The target is a transcriptional regulator from Liquorilactobacillus hordei.

Target sequence: MKKSTVRKVEDILRDYPKIDRYIEKLEQKARYAAETTTITIDENKALNAFKKQRDVIDDCLNECSKDTEKIIKELYFKRYPQFTLNGIVENHIVSVGHNKAYQLRNNFIEDVAKGMGLYDL

Starting nanobody, numbered sequentially along the chain: QVQLVESGGGLVQAEGSLRLSCLVSGDISEKGVSGWYRQAPGKQREFVARIISPSFTFYADSVRGRFTISKDNSKKTLYLQMGSLQPEDTAVYYCRLIQKREYWGQGTQVTVSS

This is the structural model for those sequences.
Amino acid sequence: MKKSTVRKVEDILRDYPKIDRYIEKLEQKARYAAETTTITIDENKALNAFKKQRDVIDDCLNECSKDTEKIIKELYFKRYPQFTLNGIVENHIVSVGHNKAYQLRNNFIEDVAKGMGLYDL
Amino acid sequence: QVQLVESGGGLVQAEGSLRLSCLVSGDISEKGVSGWYRQAPGKQREFVARIISPSFTFYADSVRGRFTISKDNSKKTLYLQMGSLQPEDTAVYYCRLIQKREYWGQGTQVTVSS
């Protein structure tokens, strides 16, 4: 998988803790537009994209192991991560070694990419 | 097949409390993402709360600090504890489950009088 695709998925994951706020703000604007203003094509695309991101990430979190969830939460869902991936292993936040931890993270990123239609052929 | 049935709604006075329950039937993942949404008359359905795990929850800004989402996997039940209720919280409340696909309950009415 291309590094640019990995970086894009990582950015999507970093937005996930805020995704409900983004969706809520755009839905409020859409409701208001039906009364007073028109939502733009770009804003409607953003709303649909955020909903897709939320749904894909939710599905991936539902299917992943507990150790994977801990890794993704620490690396991407915190504004200020306390640990690197190596730190997660060294501090026994997960029950797996370094090689498995990298595999769990990479597999999760790949699953999100596939769900988002970002996976290269 | 997964079915969701909400209960615990009703009429309550402002500053009161209610606990909503959502019973899930069928196969359910212990790690499934679950949530509550609400729809006031003449408005679109809006997000209230989502839970991934006991330590990983999300709330709309309008309910943060007043509502608590939880789940009990042994009872296959999702909860919404609602405190400090205000008339603006009046809505039909729906539970939602993501597990391979999206599932919604039929809703339960919450009415908060001043």
């Amino acid at each position: 998988m291309k590094k640019s695709t990995v970086r894009k998925v990582e950015d999507i994951l970093r937005d996930y803790p805020k995704i409900d706020r983004y969706i809520e703000k755009l839905e409020q604007k859409a409701r208001y537009a039906a009364e007073t203003t028109t939502i733009t094509i770009d804003e409607n695309k953003a709303l649909n994209a955020f909903k897709k991101q939320r749904d894909v990430i939710d599905d991936c979190l539902n299917e992943c192991s507990k150790d994977t969830e801990k890794i993704i939460k620490e690396l991407y869902f915190k504004r200020y991560p306390q640990f690197t991936l190596n730190g997660i292993v060294e501090n026994h936040i997960v029950s797996v070694g370094h090689n498995k931890a990298y595999q769990l993270r990479n597999n999760f990123i790949e699953d999100v990419a596939k769900g988002m239609g970002l996976y290269d052929l | 097949q997964v079915q969701l049935v909400e209960s615990g709604g009703g009429l309550v006075q402002a500053e009161g409390s209610l606990r909503l329950s959502c019973l899930v039937s069928g196969d359910i993942s212990e790690k499934g993402v679950s949530g509550w949404y609400r729809q006031a008359p003449g408005k679109q359905r809006e997000f209230v709360a989502r839970i991934i795990s006991p330590s990983f929850t999300f709330y709309a800004d309008s309910v943060r600090g007043r509502f608590t989402i939880s789940k009990d996997n042994s009872k296959k039940t999702l909860y919404l504890q609602m405190g400090s209720l205000q008339p603006e919280d009046t809505a039909v409340y729906y539970c939602r489950l993501i597990q391979k696909r999206e599932y919604w309950g039929q809703g339960t009415q919450v009415t908060v009088s001043s």

Every structure and every effect on binding described here comes from computation, not from experiment.

The first variant is V33R+R96Q. In the starting nanobody, V33 of CDR1 rests against the target's D58, while R96 of CDR3 forms a salt bridge with target D55 but lies near the like charge of target R54. Predicted binding is essentially unchanged. The new R33 pairs with the target's acidic D55, D58 and D59, and Q96 makes no lasting contact. The added salt bridges may only offset losses at position 96 and in CDR2. The starting sequence remains the working design.

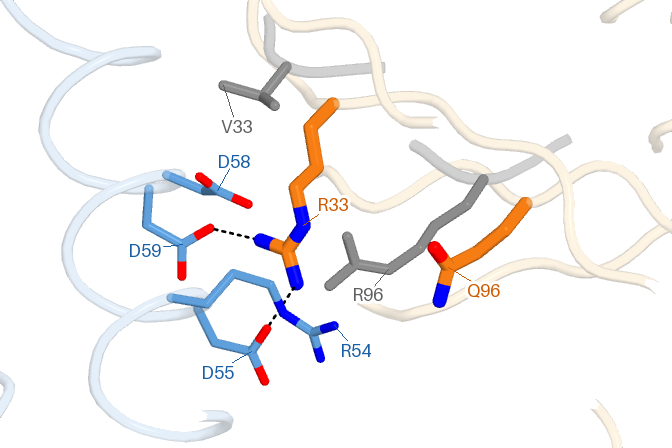
V33R+R96Q beside target R54, D55, D58 and D59, with old side chains in gray, new ones in orange and target residues in blue. These views use one predicted model apiece and draw its polar contacts as dashes; the text follows the consensus of the predictions, so the two can differ.

F56H+K100A replaces a CDR2 phenylalanine that lies against target K73 and F77, and a CDR3 lysine that grazes target D59 and E63. Predicted affinity falls. The variant cannot be placed reliably on the target, so its contacts are unknown. The smaller, more polar histidine may suit that patch less well, although the lost positive charge could also matter.

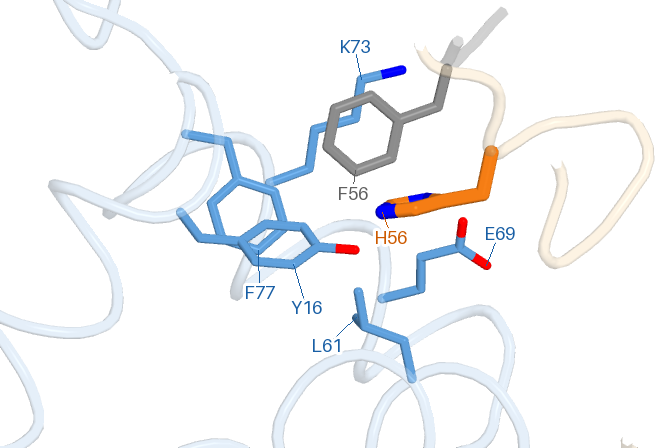
F56H among target Y16, L61, E69, K73 and F77.

Q99V+K100R alters two CDR3 residues at the fringe of the interface, where Q99 brushes target N62 and K100 brushes target D59 and E63. Computed binding goes down. No dependable binding geometry emerges, and such faint original contacts do not explain the loss.

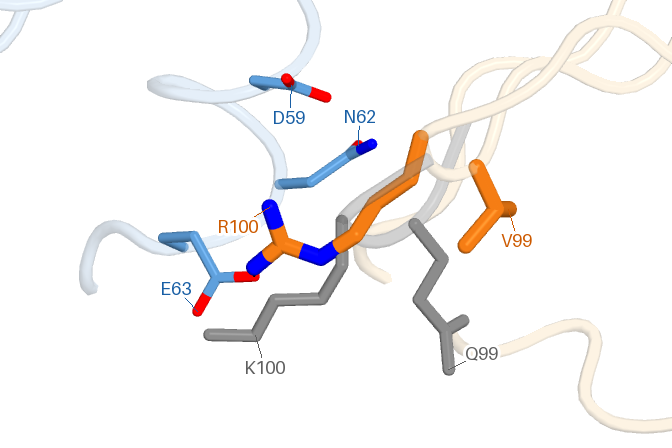
Q99V+K100R near target D59, N62 and E63.

V33I+F58W enlarges both the valine next to target D58 and a CDR2 ring that sits on target Y16 and P17. Predicted binding is reduced, and the arrangement of the complex becomes uncertain. Both changes preserve hydrophobic character, which suggests a problem of size or shape at one site or both.

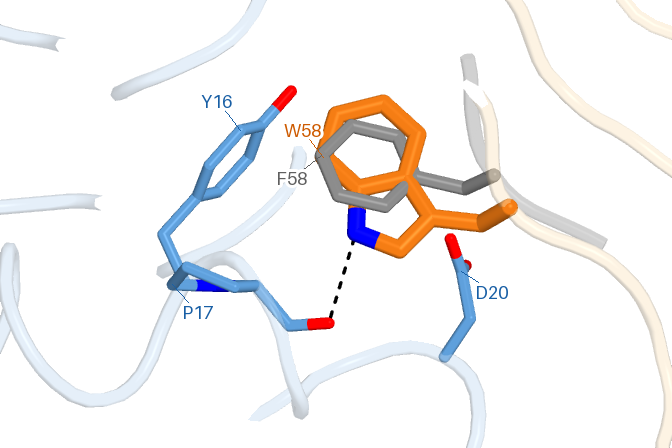
F58W beside target Y16, P17 and D20.

Q99G+K100L returns to the CDR3 pair that skims target D59, N62 and E63. Predicted affinity falls, with no trustworthy model of the contacts. Glycine may loosen the loop, and leucine removes a charge near acidic residues, but charge cannot account for every loss here, since Q99V+K100R retains it.

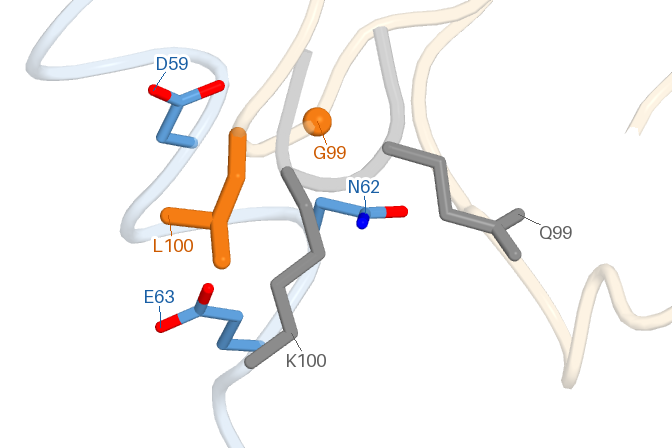
Q99G+K100L near target D59, N62 and E63.

In V33T+I52F, the valine against target D58 gives way to a polar residue of similar shape, and the CDR2 isoleucine against target Y16 becomes aromatic. Computed binding goes down. The nanobody has no well-defined placement, and this pair alone cannot show whether the hydroxyl or the larger ring is responsible.

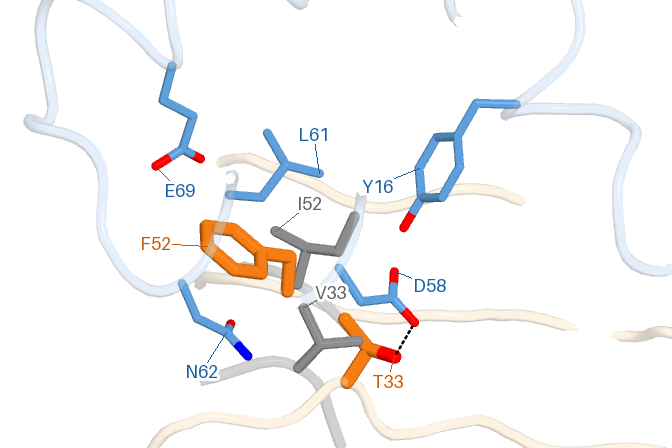
V33T+I52F with target Y16, D58, L61, N62 and E69.

I52W+S53W puts adjacent tryptophans into CDR2, where I52 touches target Y16 and S53 hydrogen-bonds to target E69. Predicted binding is greatly reduced. The new contacts cannot be assigned, but the bulky rings probably crowd a closely fitting loop, and the serine hydroxyl is no longer available to the carboxylate.

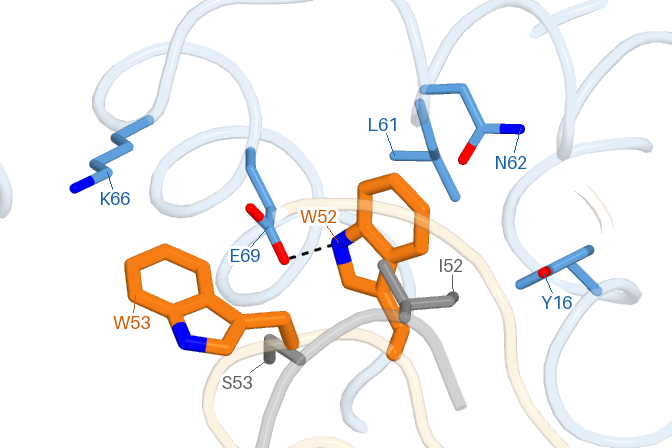
I52W+S53W with target Y16, L61, N62, K66 and E69.

R50F+F56L also changes CDR2. R50 forms salt bridges with target D20 and D58, hydrogen-bonds to target Y16 and lies along target R54, while F56 covers target K73 and F77. Predicted affinity falls sharply, leaving no reliable complex. A phenyl ring cannot reproduce the arginine's charged link between the aspartates, which is a likely cause, though the change at position 56 may contribute.

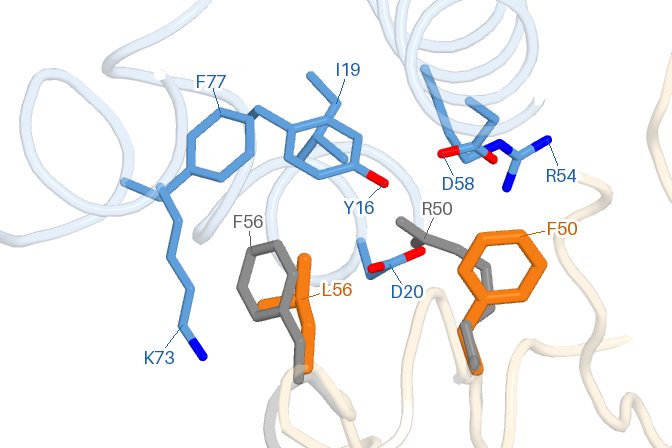
R50F+F56L, overlaid on the earlier design's pose, with target Y16, D20, R54, D58, K73 and F77.

V33I+R50A lengthens the side chain beside target D58 and trims the arginine that links target Y16, D20 and D58 to a methyl group. Computed binding goes down steeply, and the binding geometry is unresolved. Alanine offers neither reach nor charge, so the aspartates would plausibly lose their partner. The share due to V33I is unknown.

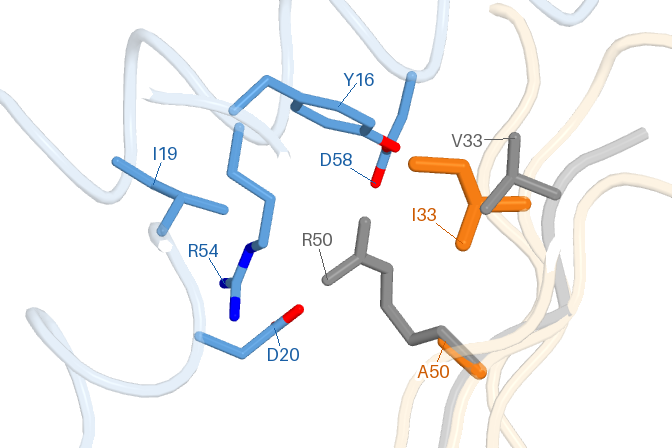
V33I+R50A, overlaid on the earlier design's pose, with target Y16, I19, D20, R54 and D58.

R50H+S55A exchanges the same arginine for histidine and removes the hydroxyl of CDR2's S55, which hydrogen-bonds to target K73. The result is a large fall in predicted affinity, again without a credible placement. Histidine is shorter and mostly neutral. Every variant lacking R50 fares very poorly, which points to a need for arginine, although each carries a second change.

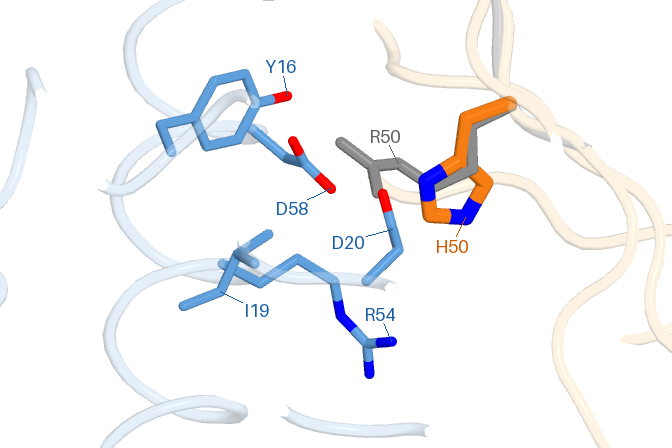
R50H, overlaid on the earlier design's pose, with target Y16, I19, D20, R54 and D58.

G32T+P54G, still made on the starting sequence, changes a CDR1 glycine that just reaches target N62 and a CDR2 proline with no stable target contact. Predicted binding is improved, and this becomes the working design. Neither new residue engages the target more than before, but other contacts shift. The nanobody's I52 moves from target Y16 to D58, its S55 gains a hydrogen bond to target E69 while losing a backbone bond with target K73, and its I98 leaves target D58. Glycine and proline strongly affect backbone freedom, so the gain may reflect a reseating of the loops.

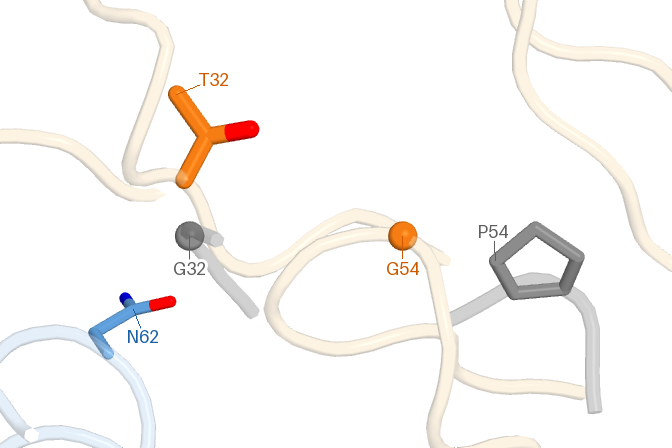
G32T+P54G with target N62.

K31R+I52V changes a CDR1 lysine lying against target N62 and E63, and shortens the isoleucine that now meets target D58, L61 and N62. Predicted affinity rises, and both changes are carried forward. The nanobody's R31 stays against target N62 and hydrogen-bonds to its backbone, while V52 keeps contact with target D58 and L61. The new bond, an easier fit for valine, or both could explain the gain.

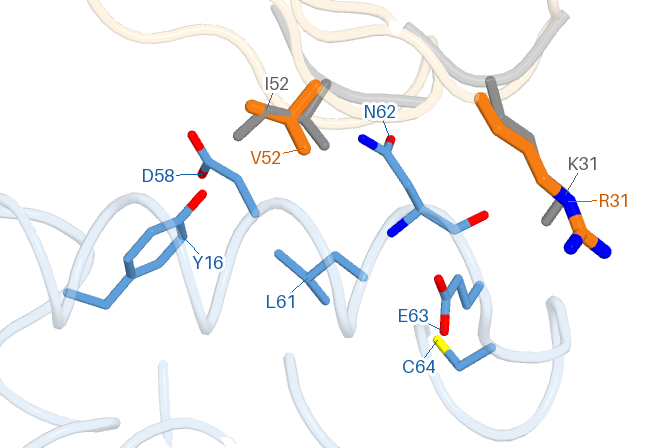
K31R+I52V with target Y16, D58, L61, N62, E63 and C64.

S53D+F56R introduces charges into CDR2. In the working design, S53 hydrogen-bonds to target E69 and makes a backbone hydrogen bond with target N62, and F56 nestles among target L61, E69, K73 and F77. Computed binding goes far down, and no convincing complex is found. Aspartate would probably repel target E69, while arginine would bring positive charge into a partly nonpolar patch beside target K73.

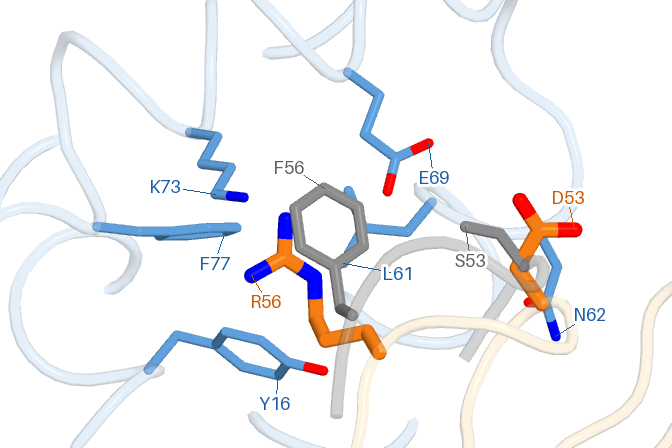
S53D+F56R with target L61, N62, E69, K73 and F77.

V33T, on its own, replaces the valine resting on target D58. Predicted binding is greatly improved, and the change joins the working design. Threonine keeps the branched shape of valine, and its hydroxyl hydrogen-bonds to target N62, the likely source of the gain. The earlier loss with V33T+I52F may therefore stem from the phenylalanine, or threonine may help only alongside the loop changes made since.

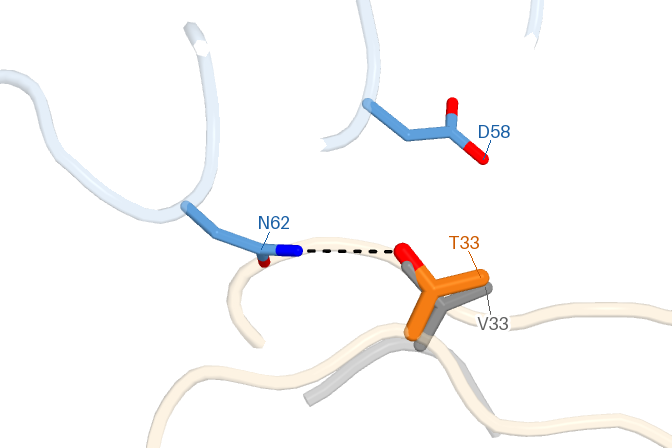
V33T beside target D58 and N62.

S34M lengthens a CDR1 residue that has no persistent contact with the target. Computed binding stays about level. Methionine also fails to engage the target, consistent with a position outside the interface, and the change is not kept.

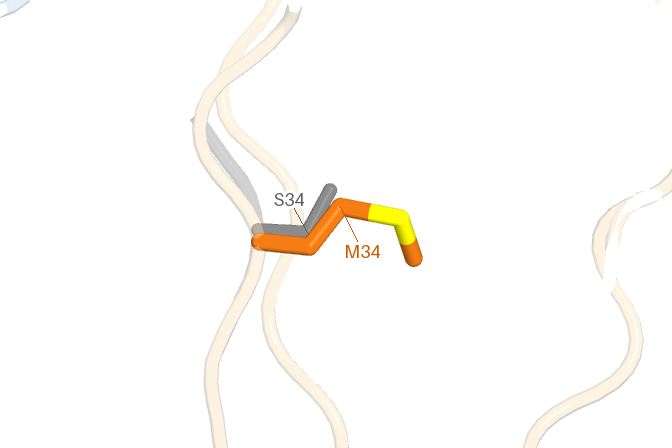
S34M, with no target residue close enough to be drawn.

S55L+F56S replaces the serine bonded to target E69 and the ring set among target L61, E69, K73 and F77. Predicted affinity falls a long way. L55 finds no steady partner, and S56 only grazes target K73. The loss of a hydrogen bond together with a broad packing surface probably explains the result, though their shares cannot be separated.

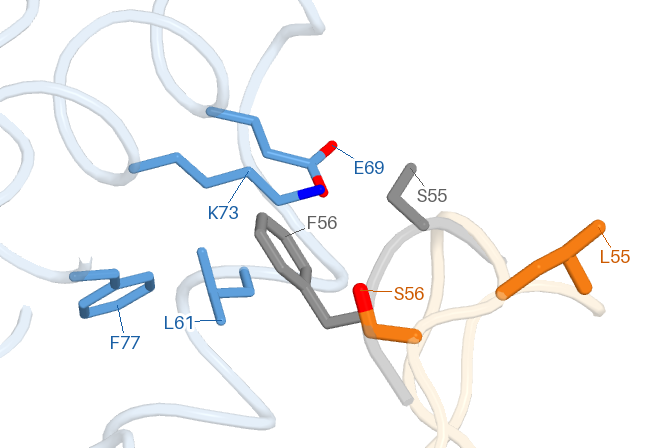
S55L+F56S with target L61, E69, K73 and F77.

Q99R adds a positive charge in CDR3, at a glutamine that now makes no lasting target contact. Predicted binding is effectively unchanged. The arginine likewise finds no partner, so its charge presumably goes unused, and the working design keeps Q99.

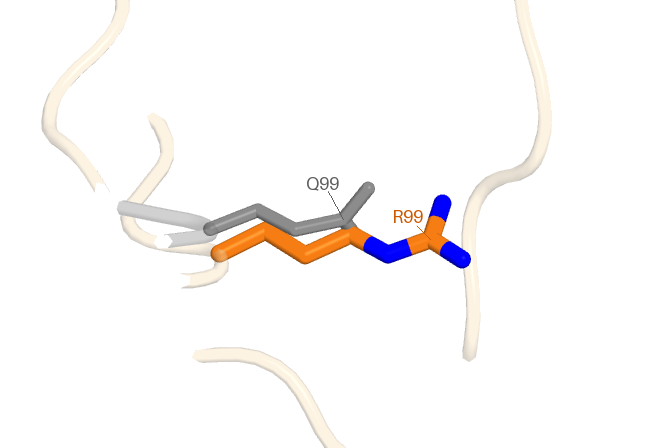
Q99R, with no target residue near enough to be shown.

The best design overall is K31R+G32T+V33T+I52V+P54G, whose predicted binding is greatly improved over the start.

Its sequence is: QVQLVESGGGLVQAEGSLRLSCLVSGDISERTTSGWYRQAPGKQREFVARIVSGSFTFYADSVRGRFTISKDNSKKTLYLQMGSLQPEDTAVYYCRLIQKREYWGQGTQVTVSS

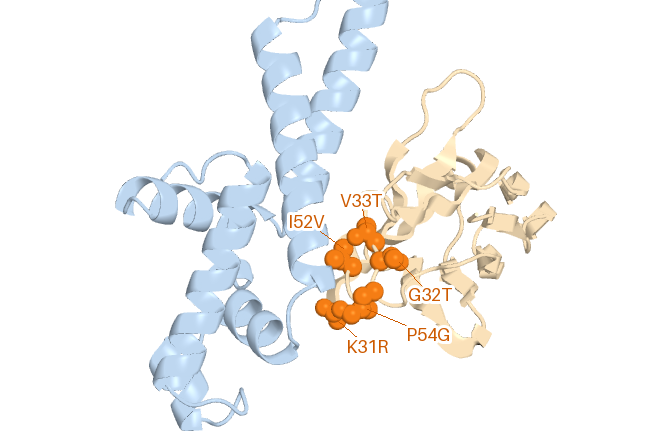
The final complex, with the target in pale blue, the nanobody in pale orange and the side chains that differ from the start as orange spheres.

The predictions favor a binder that meets this target's largely acidic helical surface through CDR1 and CDR2. In the confidently modelled final complex, an arginine at binder position 50 links target D20 and D58 and hydrogen-bonds to target Y16. Small hydroxyl-bearing residues supply close polar contacts, with T33 bonding to target N62, and S53 and S55 to target E69. Of all the gains, only that of V33T is isolated. The binder's R31 now reaches the backbone of target L61, N62 and C64 and forms a salt bridge with target E69.

For packing, the favored residues are a compact aliphatic side chain at position 52 against target D58 and L61, phenylalanine at 56 among target L61, E69, K73 and F77, and phenylalanine at 58 on target Y16. T32 and G54, tested only together, appear to help indirectly. The framework adds support, with F47 on target D20, Q44 on target R31 and D61 paired with target R21.

The predictions argue against replacing the binder's R50 or F56, crowding positions 52 and 53 with large rings, or giving up the serines at 53 and 55, although this evidence comes from paired changes. Altering Q99 and K100 together is also unfavorable, and extra positive charge is no guarantee of progress. The largest rise in predicted affinity comes from a small, well-placed hydroxyl.